Interviewer: The target is the DUF4404 domain-containing protein from Halomonas: MDLSPLARGIASASEKAGSTQEAKNAKIDESDFPMEIKELLKRIVEYREKLKEKQQELEDVMRDQSLNDEQRQAKLDALQQEISSLNSSLQEAMGQLNKLVAQMDLDDGAVIEMMSLAMS

The starting nanobody, numbered sequentially along its chain, is: QVKLEESGGGSVQTGGSLRLTCAASGRISGIQSMGWFRQAPGKEREFVSGINRGDGSTGYADSVKGRFTISRDNAKNTVDLQMNSLKPEDTAIYYCAASYGAGPIGLAIDVAYWGQGTQVTVSS

Predicted structure:
């Protein structure tokens, strides 16, 4: 399909974001871990990707010269609240993953693979 | 599965020193980096210092450079943080952190295991 320059730009940006999450999910799906583990790994990857996006947004707000101090602080406060919520969700999911690792008596190679997928 | 135990916290006067130790136990194969974060009341947890277990390279937050020194003992699976010239602003709960990443351990997002924390209080 041959898109217009603008449509290609929009599709490329959307494809890149979706491709990153989709590629990591595909790697998780290729693993031999049980479905409960795969679902948890996908949630962890999602939280990490959202945190990266919110942290970038925070930096963009800090540099946005079109904002006055009140507008900037309001945007920073909202982003920091979202980041705090995502960090809490990530910590909870990592804790659940660590409990499952202990319960499953996995060998070191399997644990390294699982954590590599989680931290991808 | 990996347990991190901190020790060495306590109270000290401004200008004093403390040494924190973190001992890692359990399934530590694959852990590439260890370090310290801290959290003051009402603030977010922030990076303090980290060390790569393989090559010994270190990183420090700007606020502690020149005052804090991180070191490792791979035979004991420990990481120490020597804190000198302490200030009231250093008052916080200090958390040991461990990561599977080989790069700089400076982001909480990359921490796989946390310790329970040890209180450091620096009085005026």
């Amino acid at each position: 399909m041959d898109l217009s320059p603008l449509a290609r730009g929009i599709a490329s940006a959307s494809e890149k974001a979706g491709s990153t999450q989709e590629a990591k999910n595909a790697k998780i799906d290729e693993s031999d871990f049980p479905m409960e583990i795969k679902e948890l790994l996908k949630r962890i990857v999602e939280y990490r990707e959202k945190l990266k996006e919110k942290q970038q947004e925070l930096e963009d707000v800090m540099r946005d010269q079109s904002l006055n101090d009140e507008q900037r602080q309001a945007k920073l406060d909202a982003l920091q609240q979202e980041i705090s919520s995502l960090n809490s969700s990530l910590q909870e999911a990592m804790g659940q993953l660590n409990k499952l690792v202990a319960q499953m008596d996995l060998d070191d190679g399997a644990v390294i693979e699982m954590m590599s997928l989680a931290m991808s | 599965q990996v347990k991190l135990e901190e020790s060495g916290g306590g109270s000290v006067q401004t200008g004093g020193s403390l040494r924190l130790t973190c001992a890692a136990s359990g399934r530590i194969s694959g852990i590439q980096s260890m370090g310290w974060f801290r959290q003051a009341p009402g603030k977010e947890r922030e990076f303090v210092s980290g060390i790569n277990r393989g090559d010994g390279s270190t990183g420090y937050a700007d606020s502690v450079k020149g005052r804090f020194t991180i070191s490792r003992d791979n035979a004991k699976n420990t990481v120490d943080l020597q804190m000198n010239s302490l200030k009231p602003e250093d008052t916080a709960i200090y958390y040991c952190a461990a990561s599977y990443g080989a790069g700089p351990i400076g982001l909480a997002i990359d921490v796989a295991y946390w310790g329970q924390g040890t209180q450091v209080t620096v009085s005026s």

Designer: Every structure and every effect on binding here is computed rather than measured.

Interviewer: What happens with p.Ser29Arg/p.Ile109Thr/p.Tyr113Gly in the binder?

Designer: It comes out behind in the prediction. CDR1 gains a positive charge and CDR3 loses hydrophobic bulk, but neither this mutant nor its parent, the starting design, is placed reliably on the target, so contacts cannot explain the result.

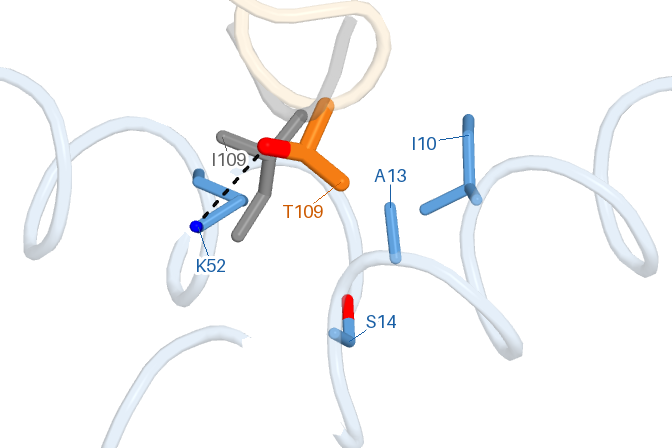
The p.Ile109Thr site near target Ile10, Ala13, Ser14 and Lys52, with the old side chain gray, the new one orange and target residues blue. Dashes in these pictures mark polar contacts in a single prediction; the text counts only contacts that most of the models share.

Interviewer: And p.Arg27Val/p.Ile109Met/p.Tyr113Thr?

Designer: This underperforms the parent in silico. Valine removes a CDR1 charge, while CDR3 gets a flexible methionine and trades an aromatic ring for a small polar group. Its position on the target is uncertain.

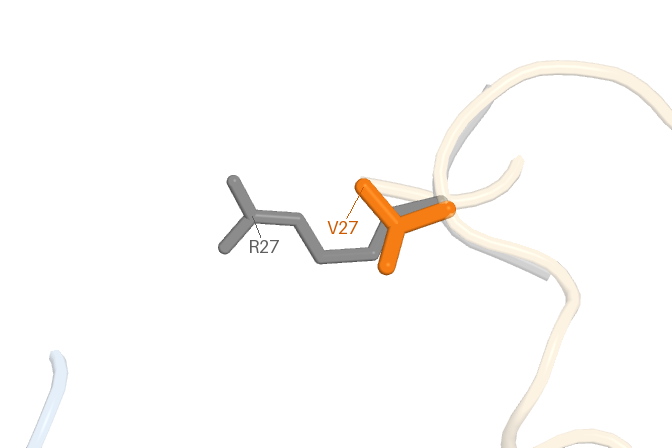
The p.Arg27Val site, with no target residue close enough to draw.

Interviewer: What about p.Arg27Lys/p.Ser29Tyr/p.Asp110Glu?

Designer: A weaker binder is expected. Lysine and glutamate preserve the charges but alter their geometry, and tyrosine enlarges CDR1. No dependable binding mode emerges.

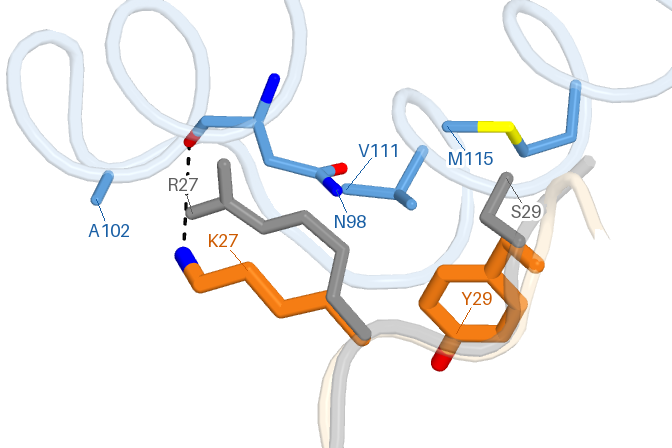
The p.Arg27Lys/p.Ser29Tyr sites with target Asn98, Ala102, Val111 and Met115.

Interviewer: Suppose the lysine comes in p.Arg27Lys/p.Tyr100Ala/p.Tyr113Asp?

Designer: That also falls behind the parent in the prediction. Both CDR3 tyrosines lose their rings, which could offer broad packing surfaces, although I cannot identify any contact they made.

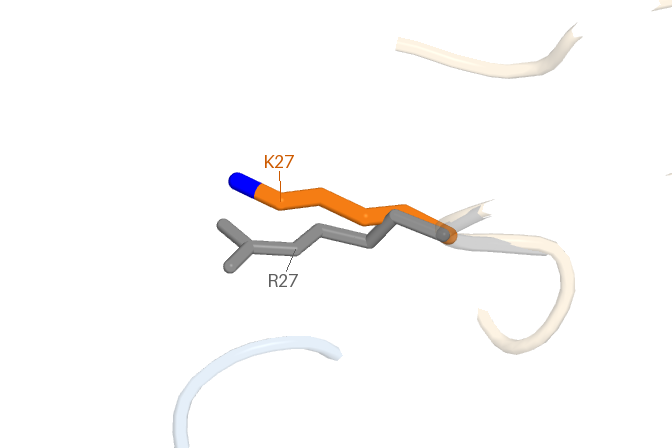
The p.Arg27Lys site, with no target residue within drawing range.

Interviewer: How does p.Arg27Glu/p.Ile109Leu/p.Asp110Gly/p.Tyr113Phe fare?

Designer: It underperforms in silico. Leucine and phenylalanine are mild substitutions, whereas glutamate reverses a CDR1 charge and glycine removes one from CDR3. With the docking unresolved, I cannot say which matters.

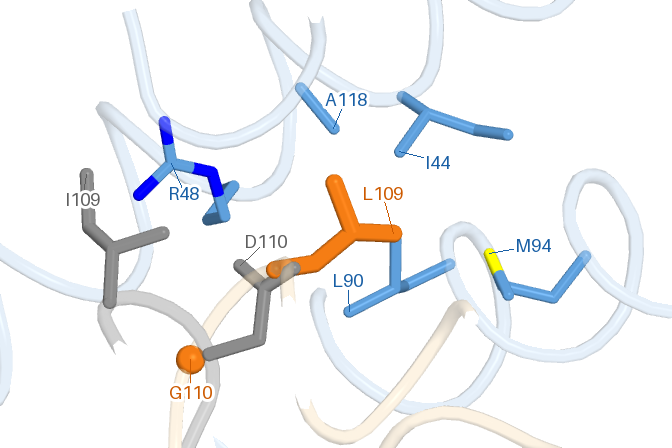
The p.Ile109Leu/p.Asp110Gly sites with target Ile44, Arg48, Leu90, Met94 and Ala118.

Interviewer: What does p.Gly30Asp/p.Tyr100Gly/p.Asp110Asn do?

Designer: It is expected to bind more weakly than the parent. CDR1 gives up a flexible glycine for an acid, while CDR3 loses a ring and a charge. There is still no trustworthy interface to interpret.

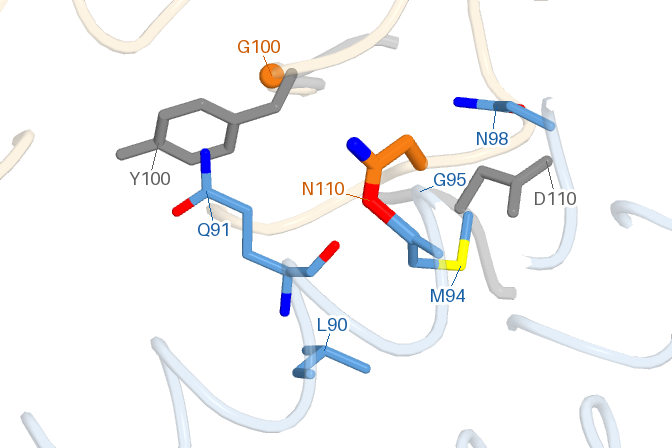
The p.Tyr100Gly/p.Asp110Asn sites with target Leu90, Gln91, Met94, Gly95 and Asn98.

Interviewer: And p.Arg27Tyr/p.Gly30Phe/p.Asp110Asn/p.Tyr113Asp?

Designer: The prediction puts it behind. CDR1 gains aromatic rings and the CDR3 acid effectively moves from position 110 to 113, without settling where the nanobody sits.

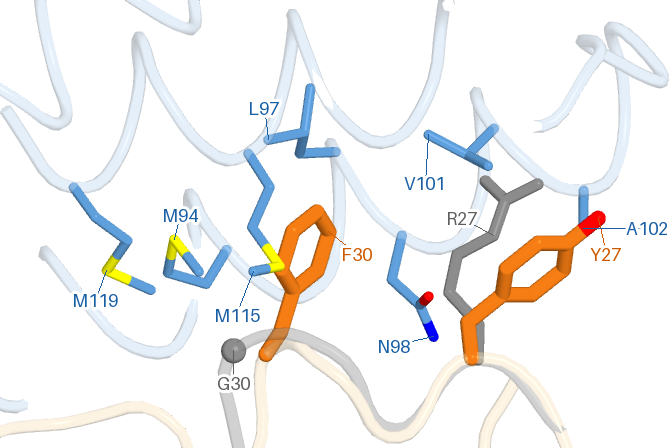
The p.Arg27Tyr/p.Gly30Phe sites with target residues including Met94, Val101, Met115 and Met119.

Interviewer: What comes of p.Ser29Thr/p.Ile109His/p.Val111Glu?

Designer: Another mutant that underperforms in silico. Threonine adds only a methyl group to CDR1, but hydrophobic CDR3 side chains become polar or charged. Those are costlier to bury, though the placement is too doubtful to test that explanation.

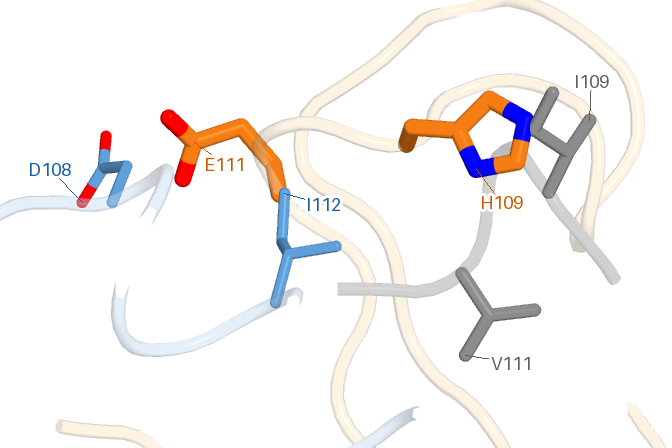
The p.Ile109His/p.Val111Glu sites with target Asp108 and Ile112.

Interviewer: How about p.Ser29Leu/p.Ile109Ser/p.Ala112Asp?

Designer: Binding is expected to be weaker. CDR1 becomes greasier and CDR3 more polar and acidic, with no reliable contacts to account for the decline.

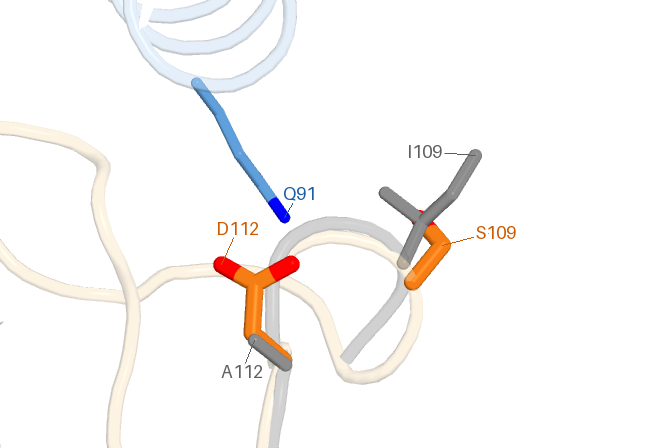
The p.Ile109Ser/p.Ala112Asp sites with target Gln91.

Interviewer: And p.Ser29Asn/p.Ile109Val/p.Asp110Ser/p.Tyr113Val?

Designer: It comes out behind in the prediction. CDR1 gains an amide, while all the CDR3 replacements shrink their side chains and one removes a charge. The binding site remains undefined.

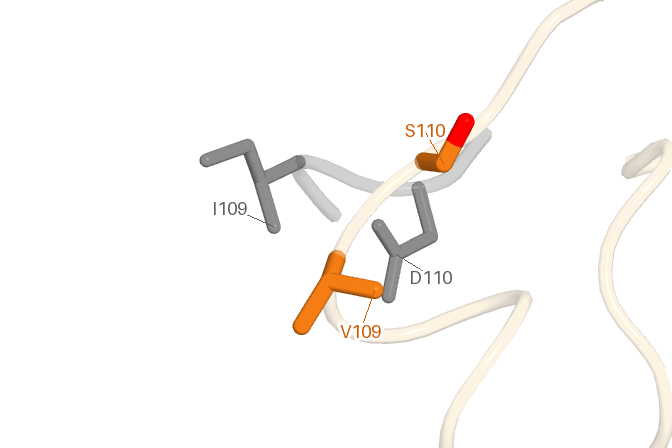
The p.Ile109Val/p.Asp110Ser sites, with no target residue near enough to show.

Interviewer: What about p.Arg27Lys/p.Ser29Asn/p.Tyr100Leu/p.Asp110Arg?

Designer: This underperforms in silico, so the starting design remains the parent. The CDR1 changes are modest, while CDR3 loses a ring and has a charge reversed. Again the docking is too uncertain to supply a reason.

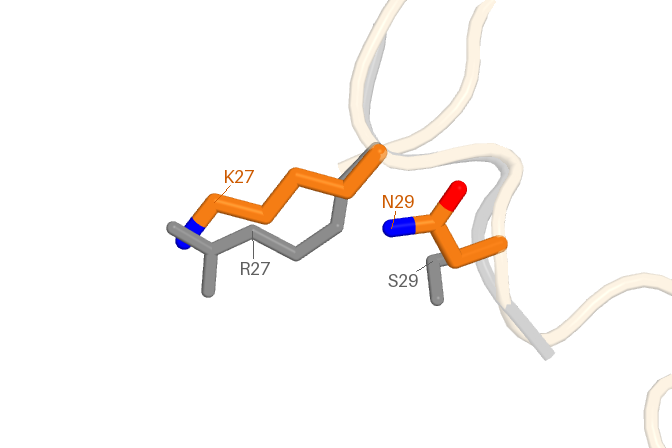
The p.Arg27Lys/p.Ser29Asn sites, with no target residue in drawing range.

Interviewer: What happens with p.Gln32Ser/p.Met34Val/p.Gly54Lys/p.Ile109Tyr?

Designer: It comes out ahead in the prediction and becomes the parent. Where Ile109 had no definable partner, the binder's Tyr109 in CDR3 rests against target Leu51 and Lys52 and forms a backbone hydrogen bond with target Arg48. These residues lie about a turn apart on a helix. A broad ring plausibly suits the surface offered by a leucine and the hydrocarbon stem of a lysine.

Interviewer: Does the tyrosine deserve the credit?

Designer: Not necessarily. Binder Ser32 and Val34 in CDR1 and Lys54 in CDR2 make no consistent contact with the target, but they could reshape the loops, and the mutations arrive together. A backbone hydrogen bond also need not require tyrosine.

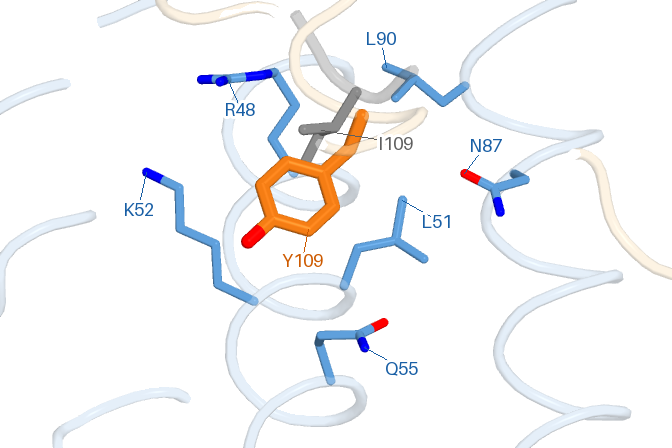
The p.Ile109Tyr site with target Arg48, Leu51, Lys52, Gln55, Asn87 and Leu90.

Interviewer: On that parent, what does p.Ser33Thr/p.Gly106Ile/p.Ala108Gln do?

Designer: It outperforms the parent in silico by a wide margin, and all its mutations are carried forward. In CDR3, the binder's Ala108 only grazes target Asn87, whereas Gln108 lies against it and hydrogen-bonds to it. Glutamine's longer reach and its amide, which can both donate and accept hydrogen bonds, seem well matched to this polar helical residue.

Binder positions 33 in CDR1 and 106 in CDR3 have no persistent target contact before or after. Replacing glycine with isoleucine could stiffen CDR3, however, so the gain cannot be assigned to glutamine alone.

Interviewer: Is anything given up?

Designer: Some packing disappears: binder Arg27 against target Asp108, binder Leu107 against target Gln55, and binder Tyr113 against target Met115. Arg27 nevertheless has a salt bridge to that aspartate, and Tyr113 lies against target Asn98. A design can evidently improve overall while shedding contacts.

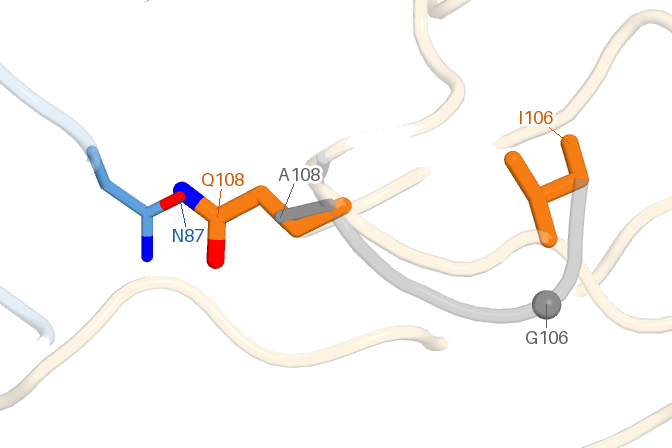
The p.Gly106Ile/p.Ala108Gln sites with target Asn87.

Interviewer: How does p.Arg27Ala/p.Tyr100Trp/p.Asp110Leu/p.Tyr113Ile compare?

Designer: It is expected to be a far weaker binder. In the parent, binder Arg27 pairs with target Asp108, hydrogen-bonds to the backbone of target Leu106 in a loop, and leans on target Val111. Alanine has neither the charge nor the reach for that. Leucine likewise cannot replace the salt bridge from binder Asp110 to target Arg48.

The binder's Tyr100 and Tyr113, which lie against target Met115 and Asn98 respectively, change shape too. The mutant has no reliable placement, so I suspect the lost charge pairs but cannot single them out.

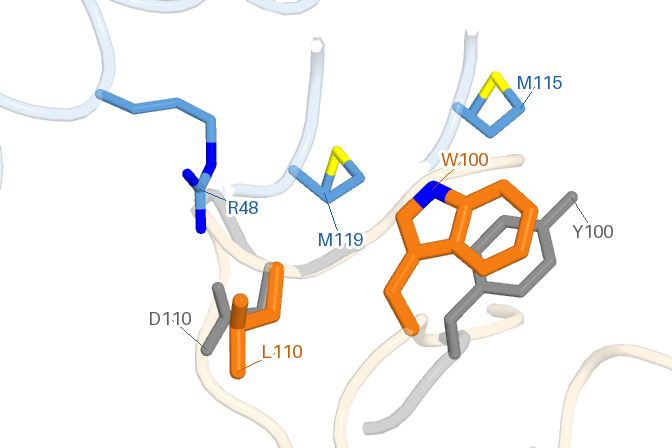
The p.Tyr100Trp/p.Asp110Leu sites with target Arg48, Met115 and Met119.

Interviewer: What about p.Tyr100Gly/p.Tyr109Arg/p.Tyr113Phe?

Designer: It comes out far behind in the prediction, and the docking becomes uncertain even though binder Arg27 and Asp110 remain. Glycine removes the ring that meets target Met115. Arginine at binder position 109 would bring positive charge near target Arg48 and Lys52, where repulsion is plausible. Phenylalanine only removes a hydroxyl at position 113, but its effect is not isolated. The charged partners alone appear insufficient to hold the interface.

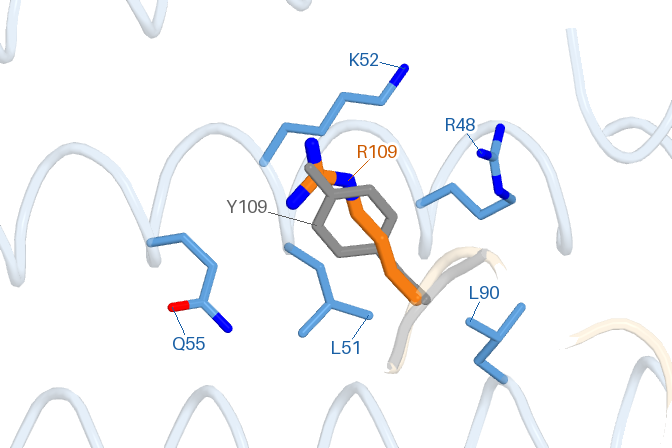
The p.Tyr109Arg site with target Arg48, Leu51, Lys52, Gln55 and Leu90.

Interviewer: And p.Arg27Met/p.Tyr109Gln/p.Asp110Ile/p.Val111Tyr?

Designer: This underperforms heavily in silico, with no dependable binding mode. Methionine and isoleucine cannot make the parent's salt bridges to target Asp108 and Arg48. Glutamine offers target Leu51 and Lys52 less flat surface than tyrosine does. The binder's Val111 only brushes target Met119, and a tyrosine there might either fill space or crowd it. Keeping binder Tyr100 and Tyr113 is not enough to offset these changes.

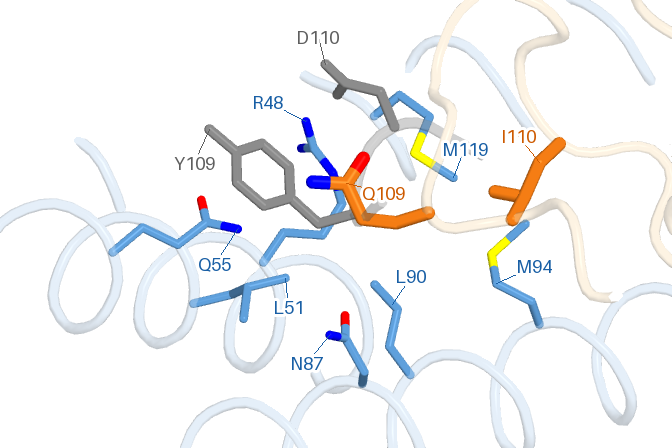
The p.Tyr109Gln/p.Asp110Ile sites with target residues including Arg48, Leu51, Gln55 and Asn87.

Interviewer: What does p.Arg27Glu/p.Tyr100His/p.Gln108Phe/p.Tyr113His give?

Designer: A much weaker binder is expected. Glutamate at binder position 27 would face target Asp108, with Asp107 nearby, probably turning attraction into repulsion. Phenylalanine cannot reproduce the hydrogen bond from the binder's Gln108 to target Asn87, and the histidines offer smaller, more polar rings to target Met115 and Asn98. These reasons are inferred from the parent, since the mutant cannot be positioned with confidence.

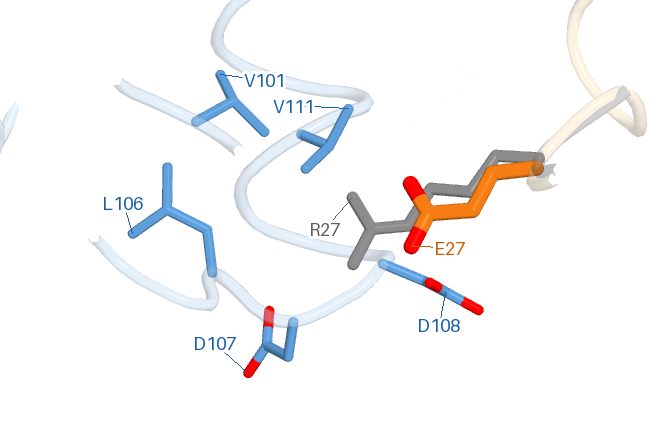
The p.Arg27Glu site with target Val101, Leu106, Asp107, Asp108 and Val111.

Interviewer: And p.Arg27Gln/p.Tyr100Ser/p.Asp110Trp/p.Tyr113Asp?

Designer: The prediction leaves it far behind the parent, again without a reliable placement. Glutamine can donate hydrogen bonds but lacks the charge to pair with target Asp108, and tryptophan puts neutral bulk where an acid meets target Arg48. Serine and aspartate remove the rings against target Met115 and Asn98. Losing charge pairing and packing together is a likely explanation.

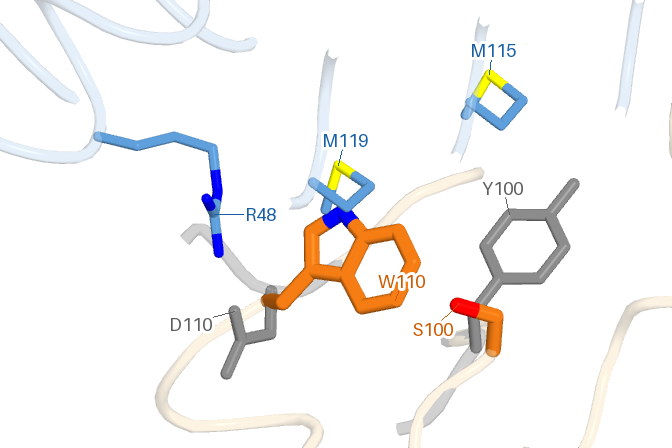
The p.Tyr100Ser/p.Asp110Trp sites with target Arg48, Met115 and Met119.

Interviewer: Which design is best overall?

Designer: The one carrying p.Gln32Ser/p.Ser33Thr/p.Met34Val/p.Gly54Lys/p.Gly106Ile/p.Ala108Gln/p.Ile109Tyr. It comes out far ahead of the start in the prediction and has a confidently modelled interface, though real binding is unknown.

Its sequence is: QVKLEESGGGSVQTGGSLRLTCAASGRISGISTVGWFRQAPGKEREFVSGINRKDGSTGYADSVKGRFTISRDNAKNTVDLQMNSLKPEDTAIYYCAASYGAGPIILQYDVAYWGQGTQVTVSS

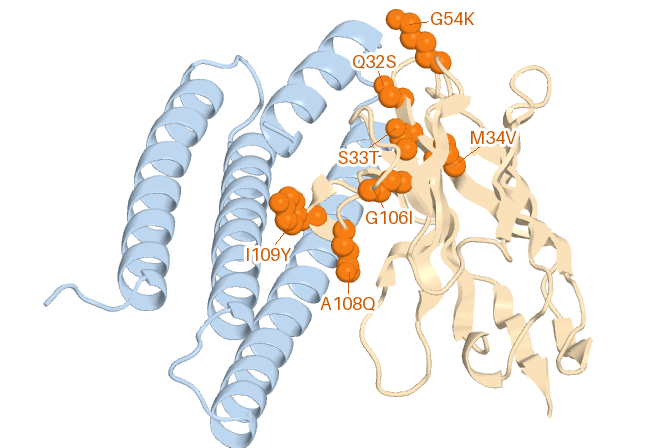
The whole final complex, with the target pale blue, the binder pale orange and side chains that differ from the start as orange spheres.

Interviewer: So what does this target want from a binder?

Designer: The predictions favor complementary charges combined with aromatic packing across a mostly helical surface. On the binder, that means a long positive side chain at position 27 for target Asp108 and the Leu106 backbone, and an acid at 110 for target Arg48. They favor an amide at 108 reaching target Asn87, and tyrosines at 100, 109 and 113 against target Met115, Leu51 with Lys52, and Asn98 respectively.

The framework takes part as well, although its positions are not varied here. Binder Gln1 lies against target Asn98 and binder Trp114 against target Gln91, while binder Glu44 contacts target Gln80 and hydrogen-bonds to target Ser84.

The predictions argue against neutralizing those charges, placing like charges near target Asp108 or Arg48, or stripping away the rings. Because every mutant changes several positions, the support is for this combination, and how much each side chain contributes remains an inference.